Side-chain swaps in a minibinder for a sensory rhodopsin transducer

The site on this target, a sensory rhodopsin transducer from Chloroflexota, mixes nonpolar side chains with charged and polar groups across strands and loops. Covering such a surface displaces water, so a binder has to fit the greasy parts while replacing the hydrogen bonds that the polar parts lose. Every structure and binding outcome described here was computed, and none was measured.

Target sequence: MSPDGAAVWFIPDAYLARPAGDDPVYKNHEAICILNTTDADADIRLDLYFADREPVEDVRITVSAKRCVHVRMDDPAQIGGCVIPFDTPYGVRVRSSVPIIVQYSRMYATTHNISLMTTMAHAVD

Starting binder sequence: GEFKAANIILSYKLADGEEKEFLYEVEGFKIRIIATQDKGISLSTVYVYDKDGNFLNEQHFETINKDFDPDKENEYEIMVMAWN

Computed backbone of the complex, before any changes:
């Protein structure tokens, strides 16, 4: 039987741009969107990889059974106190105790433009 | 692998239902963008390929220009990530 989703996902193109202004609604941020369709809580481990420094591994979050959540990477409270450095490319490996589905999004706001980007993460079984 | 963040400014004026294709090369990556417009919102799909033409990723952008003018070309800035 094929599960809904996969236990391991990759987002190789994450980037949290420093806010360019003080607009409280349209500011730079990122989210990892996780869908858990199973009957069990998903114990998630995030592993962050950088070009020029040691990785940050085993950042723990939980996505309850039968829930879809947006995890804000710009909010340390949502990622176990981890602070993502601004303007620094990084990759994310998402490991889960149950099969999940993962999407990545980023808002890029400038003085004149507001751009929302989305992409599915890459799954590996 | 290589990793690049690129700011791309799309400049266009489109009638409803029109598409415009943009082709860029950025330090060994080929970038194809299909842009359209709906009521002043730029909708673009970005396809990223390596230098040999292998598909790498697909990114989707919805962009609002706060100074949108329907009578002129408008600029839409997106930040594309490319890697291999």
């Amino acid at each position: 039987m094929s599960p809904d989703g996969a236990a391991v996902w990759f987002i190789p193109d994450a980037y949290l741009a420093r806010p360019a202004g003080d607009d409280p609604v349209y500011k730079n941020h990122e989210a990892i969107c996780i869908l858990n369709t199973t009957d069990a809580d998903a114990d998630i481990r995030l592993d962050l990889y950088f070009a020029d420094r040691e990785p940050v591994e085993d950042v723990r979050i939980t996505v309850s059974a039968k829930r879809c959540v947006h995890v804000r990477m710009d909010d340390p409270a949502q990622i176990g106190g981890c602070v993502i450095p601004f303007d620094t490319p990084y990759g994310v490996r998402v490991r889960s105790s149950v099969p999940i589905i993962v999407q990545y999004s980023r808002m890029y706001a400038t003085t004149h433009n507001i751009s929302l980007m989305t992409t599915m993460a890459h799954a590996v079984d | 692998g290589e990793f690049k963040a690129a700011n791309i400014i799309l400049s266009y004026k489109l009638a409803d239902g029109e598409e415009k294709e943009f082709l860029y090369e950025v330090e060994g990556f080929k970038i194809r963008i299909i842009a359209t417009q709906d009521k002043g919102i730029s909708l673009s799909t970005v396809y990223v390929y390596d230098k040999d033409g292998n598909f790498l990723n697909e990114q989707h952008f919805e962009t609002i220009n706060k100074d949108f003018d329907p009578d002129k070309e408008n600029e839409y800035e997106i930040m594309v990530m490319a890697w291999n």

The 84-residue starting binder could not be placed on the target with confidence. Each trial made one swap in the incumbent, the best design up to that point, and was compared with it.

Trial 1. According to the structural model, E77→R greatly increased binding to the target. A defined complex emerged, with the backbone of R77, in binder strand 6, hydrogen-bonded to target N113. The charge reversal may have eased electrostatic repulsion, but a backbone bond does not explain why arginine helped. This design became the incumbent.

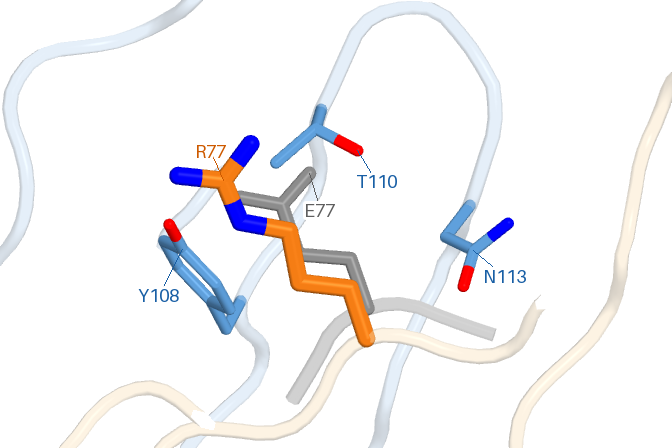
E77→R near target Y108, T110 and N113, with the old side chain gray, the new one orange and target residues blue. The close-ups each come from a single predicted structure, whose polar contacts are dashed; only those that persist from model to model count as bonds in the text.

Trial 2. The Q59→M change was predicted to help binding. Both side chains lay against target M117 and T119 from binder strand 5, and nonpolar methionine probably suited that patch better than an amide. Binder A5 also gained contact with target P12, while binder N7 shifted its packing from Y15 to D13. The swap joined R77 in the incumbent.

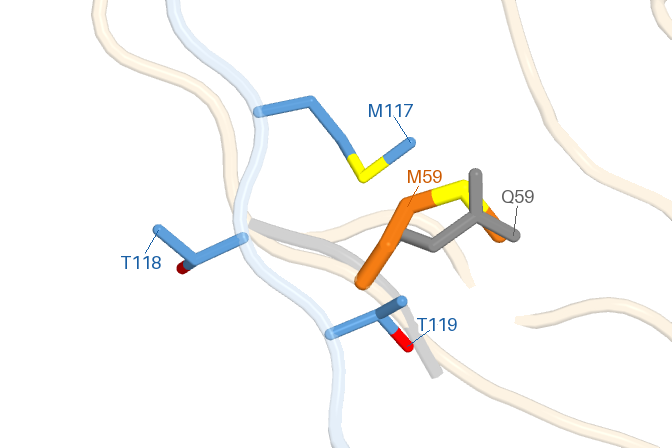
Q59→M with target M117, T118 and T119.

Trial 3. The model estimated that E58→D sharply diminished binding. This strand 5 residue kept its backbone hydrogen bond to target T119, but in strand 1, binder A5 left target P12 and D13, and A6 lost its bond to D13. Aspartate's lower preference for strands may have disturbed the binder's sheet. E58 stayed.

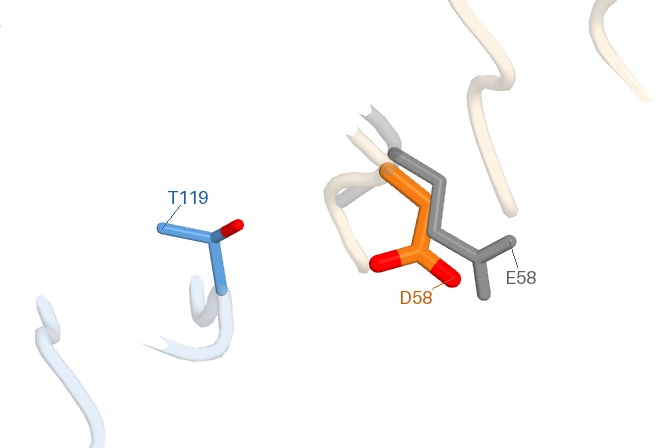
E58→D with target T119.

Trial 4. The predicted binding verdict for D67→N was steady. Either residue hydrogen-bonded to target H112 from a binder loop, suggesting that the contact did not need a negative charge. The incumbent stood.

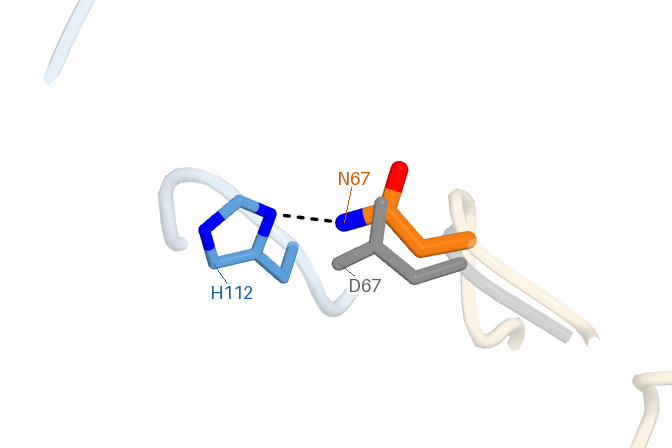
D67→N with target H112.

Trial 5. M81→F was computed to be strongly unfavorable for binding. From strand 6, methionine had nestled among target I11, D13, Y104 and M117. Phenylalanine kept only D13 of these, meeting Y15, P89 and R106 instead, and binder M59 lost target T119. The rigid ring apparently could not occupy the space that the flexible chain had filled. M81 was retained.

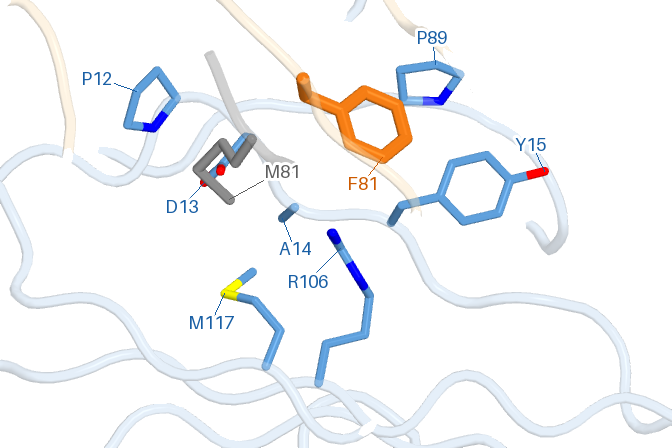
M81→F with target residues including D13, Y15, P89, R106 and M117.

Trial 6. With M79→Y, the complex was expected to be much less stable. Methionine, also in strand 6, had rested against target Y15, R106 and Y108, with its backbone hydrogen-bonded to R106. The tyrosine variant had no reliable placement, so poor accommodation of the ring was only an inference. The swap was dropped.

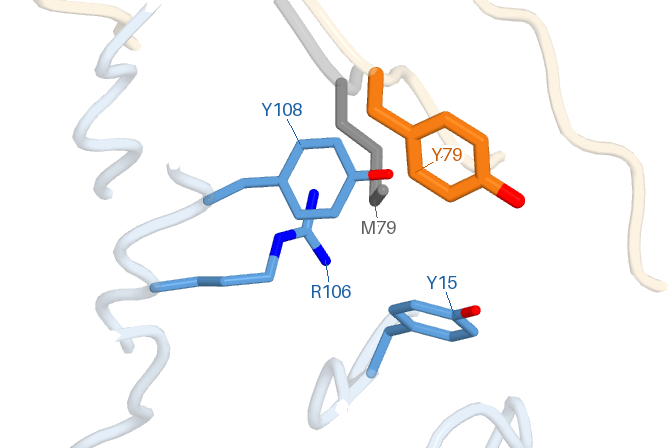
M79→Y with target Y15, R106 and Y108.

Trial 7. According to the structural model, M79→F decreased binding. Phenylalanine touched target R106, Y108 and M117 but gave up Y15 and the backbone bond to R106. Binder R77 gained target Y108, while A5 lost P12 and N7 lost hydrogen bonds to D13. A ring seemed to fit poorly here, with tyrosine's hydroxyl perhaps adding a further penalty. M79 remained.

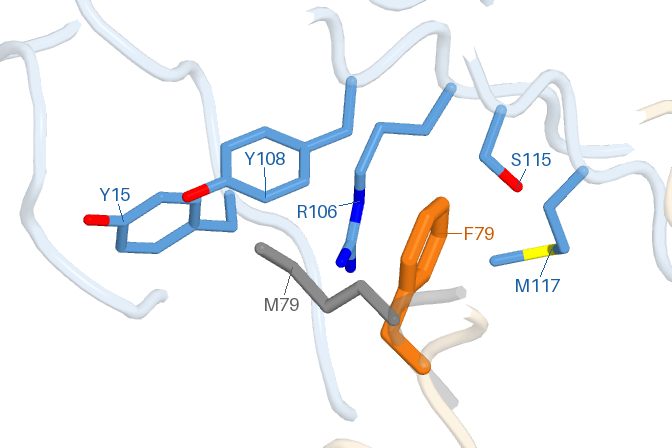
M79→F with target Y15, R106, Y108, S115 and M117.

Trial 8. The H60→Q change was predicted to be neutral for binding. Both residues paired with target T118 backbone to backbone, a strand 5 bond that needs no particular side chain. Binder N7 picked up contact with target Y15 without evident benefit, and H60 was kept.

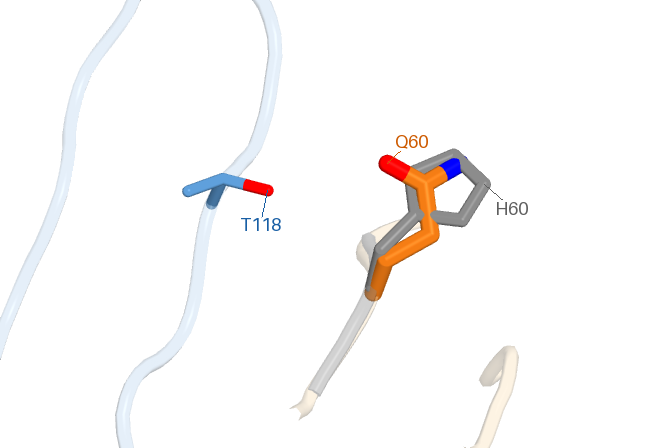
H60→Q with target T118.

Trial 9. The model estimated that I9→L did not appreciably change binding. Isoleucine in strand 1 had only grazed target Y108, whereas leucine settled against it. The fuller contact brought no clear advantage, so the incumbent was unchanged.

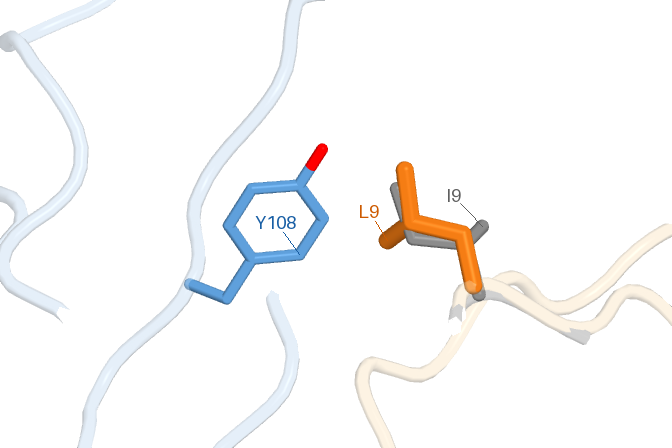
I9→L with target Y108.

Trial 10. For M81→W, the computed binding verdict was much worse. Methionine's packing against target I11, D13, Y104 and M117 gave way to a complex too uncertain to interpret. Together with phenylalanine, the result suggested that this space did not accommodate aromatic bulk. The swap was discarded.

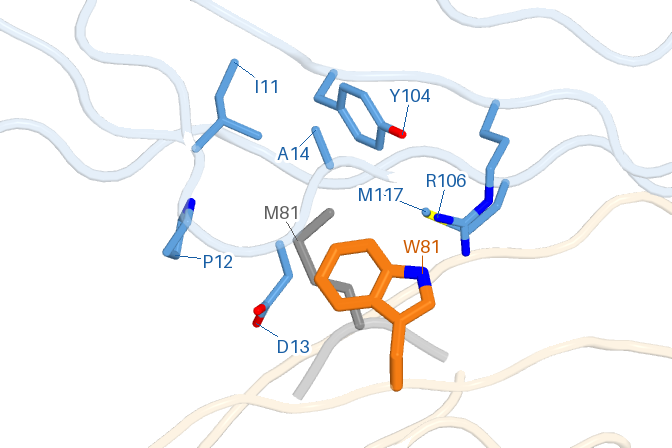
M81→W with target residues including I11, D13, Y104 and M117.

Trial 11. E62→W was predicted to be highly unfavorable for binding. The strand 5 backbone pairing with target L116 survived, and binder F3 and M81 gained target P89 and Y15, respectively. However, binder A5 lost P12 and D13, and A6 lost its bond to D13. The large ring may have shifted the binder, although its own contacts did not show how. E62 stayed.

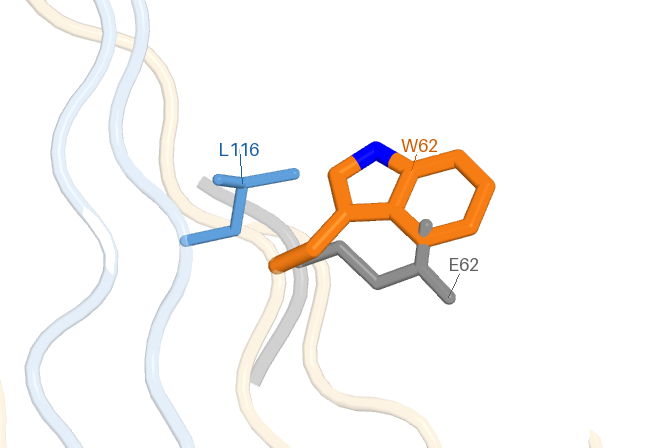
E62→W with target L116.

Trial 12. With A6→L, the modelled complex was about as stable as before. This strand 1 position bonded to target D13 through its backbone in both designs, and the larger side chain added no contact. The incumbent kept alanine.

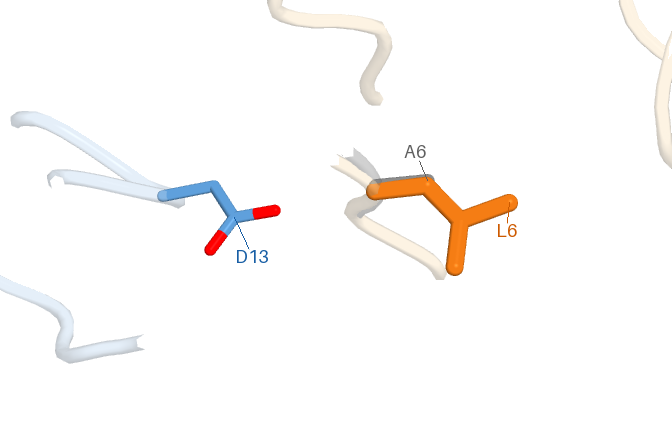
A6→L with target D13.

Trial 13. According to the structural model, A5→V decreased binding. Alanine had touched target P12 and D13, whereas valine touched only D13. Binder A6 and N7 each lost a hydrogen bond to D13, and N7 moved its packing to Y15, while binder M81 gained T119. Branching next to the backbone may have pushed strand 1 out of position on the target loop. The swap was not adopted.

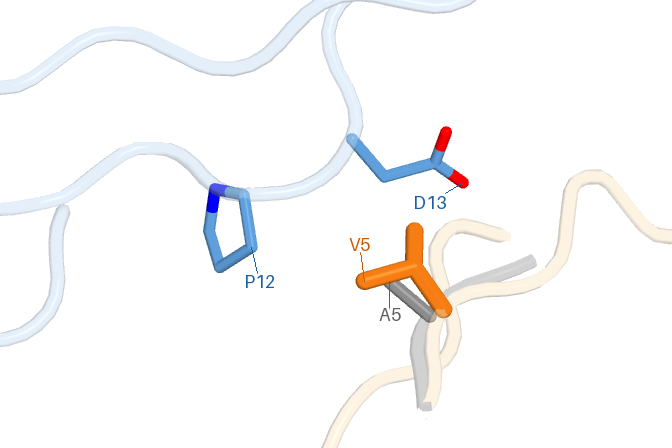
A5→V with target P12 and D13.

Trial 14. The E75→K change was predicted to hurt binding severely. The backbone bond from this strand 6 position to target N113 persisted. New contacts linked binder N7 and R77 to target Y108 and binder N57 to D13, but A5 lost P12 and D13, and A6 lost D13. The charge reversal may have acted indirectly, since the side chain itself made no target contact. E75 was retained.

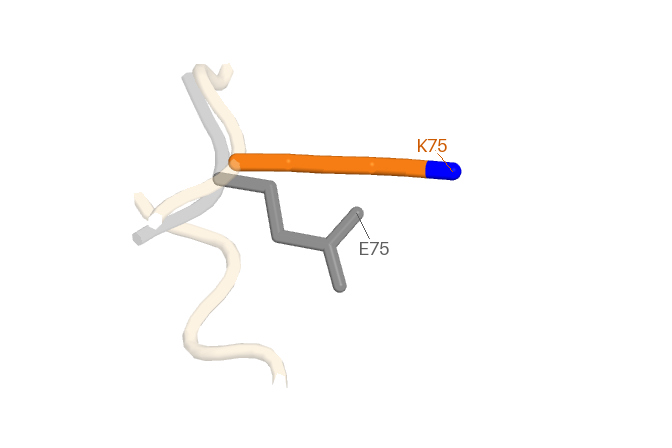
E75→K, with no target residue near enough to be drawn.

Trial 15. The model estimated that K66→R left binding essentially unchanged. From a binder loop, both residues packed against target H112 and I114, bonded to the T110 backbone and paired with the H112 backbone. Arginine added a salt bridge to target D23 but gave up T111, and binder M59 lost T119. Gains and losses plausibly cancelled, and K66 stayed.

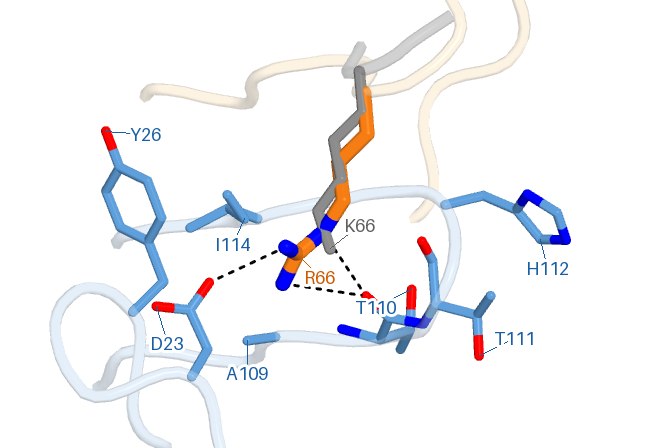
K66→R with target residues including D23, T110, T111, H112 and I114.

Trial 16. The predicted binding verdict for E75→R was much worse. As with lysine, the backbone bond to target N113 held while binder A5 and A6 lost their contacts with the P12–D13 loop. Binder R77 gained target Y108 and M81 gained P89. The shared pattern suggested that positive charge was poorly tolerated here, and the incumbent stood.

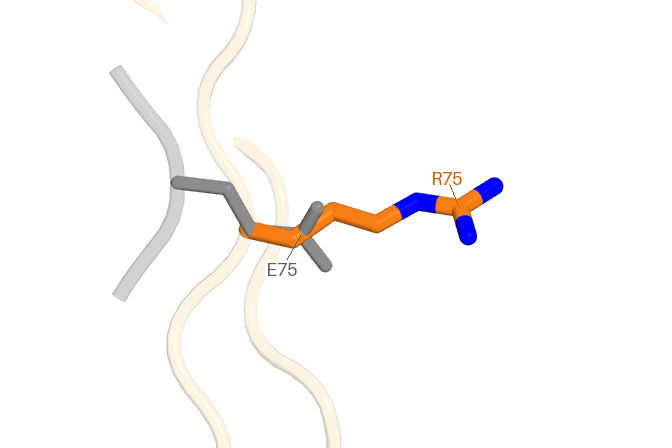
E75→R, with no target residue within drawing range.

Trial 17. A5→K was computed to be neutral for binding. Lysine still lay against target D13, added a salt bridge to it, and replaced alanine's packing on P12 with a hydrogen bond to that residue's backbone. Unlike valine it is unbranched, which may explain why it fitted, while the cost of shedding water may have offset its new bonds. A5 remained.

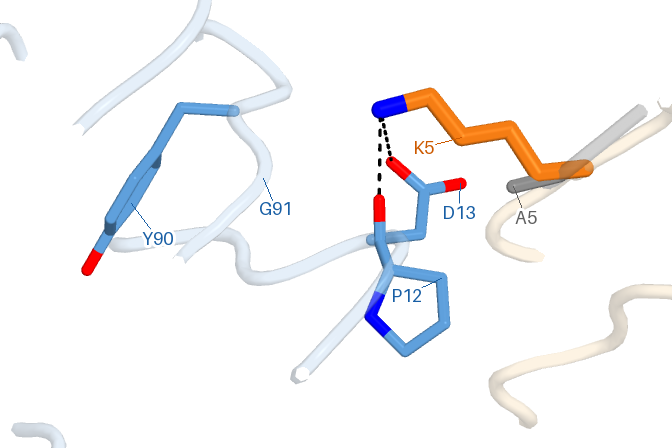
A5→K with target P12, D13, Y90 and G91.

Trial 18. With A6→G, the complex was expected to be less stable. The backbone bond to target D13 remained, but binder A5 lost P12 and N7 no longer packed against D13. New contacts of binder N7, R77 and M81 with target Y15, Y108 and T119, respectively, did not compensate. Since leucine was tolerated, glycine's flexibility probably loosened strand 1. The swap was dropped.

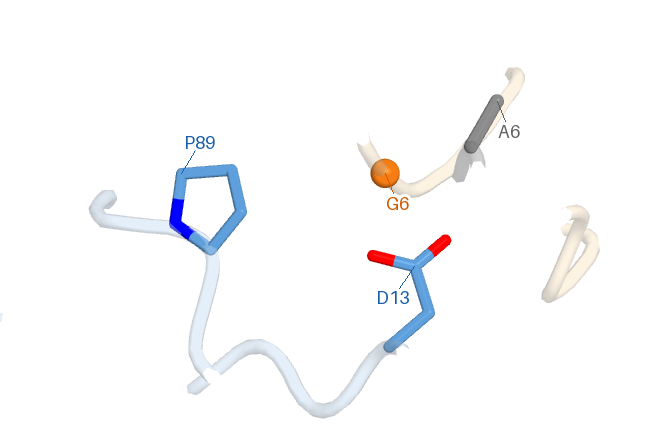
A6→G with target D13 and P89.

The best design overall carried E77→R/Q59→M. It was predicted to bind far better than the starting binder, with a confidently modelled interface.

Final binder sequence: GEFKAANIILSYKLADGEEKEFLYEVEGFKIRIIATQDKGISLSTVYVYDKDGNFLNEMHFETINKDFDPDKENEYRIMVMAWN

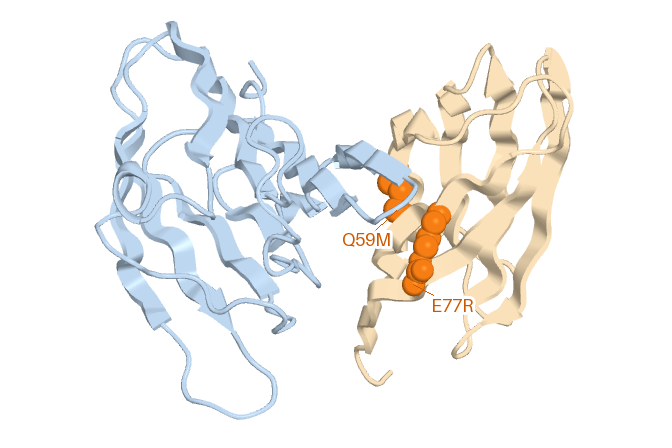
The final complex, with the target pale blue, the binder pale orange and the side chains that differ from the start as orange spheres.

The predictions favored a binder that paired strand 5 with the target's backbone, through H60, E62 and I64 to target T118, L116 and I114. Nonpolar side chains accompanied this pairing: M59 and F61 covered target M117, M79 met Y15, R106 and Y108, and M81 met I11, Y104 and M117. Methionine was preferred to glutamine at binder position 59 and to the aromatic rings tried at 79 and 81. Arginine was strongly preferred to glutamate at 77. Near target H112, the binder accepted lysine or arginine at 66 and aspartate or asparagine at 67.

The predictions also favored keeping binder A5, A6 and N7 seated on the target's P12–D13 loop, since most weakened designs lost contacts there, even after distant swaps. Position 5 accepted unbranched alanine or lysine, and position 6 accepted alanine or leucine. The changes to avoid, on this computed evidence, were valine at 5, glycine at 6, aspartate at 58, tryptophan at 62, positive charge at 75, and aromatic rings at 79 and 81.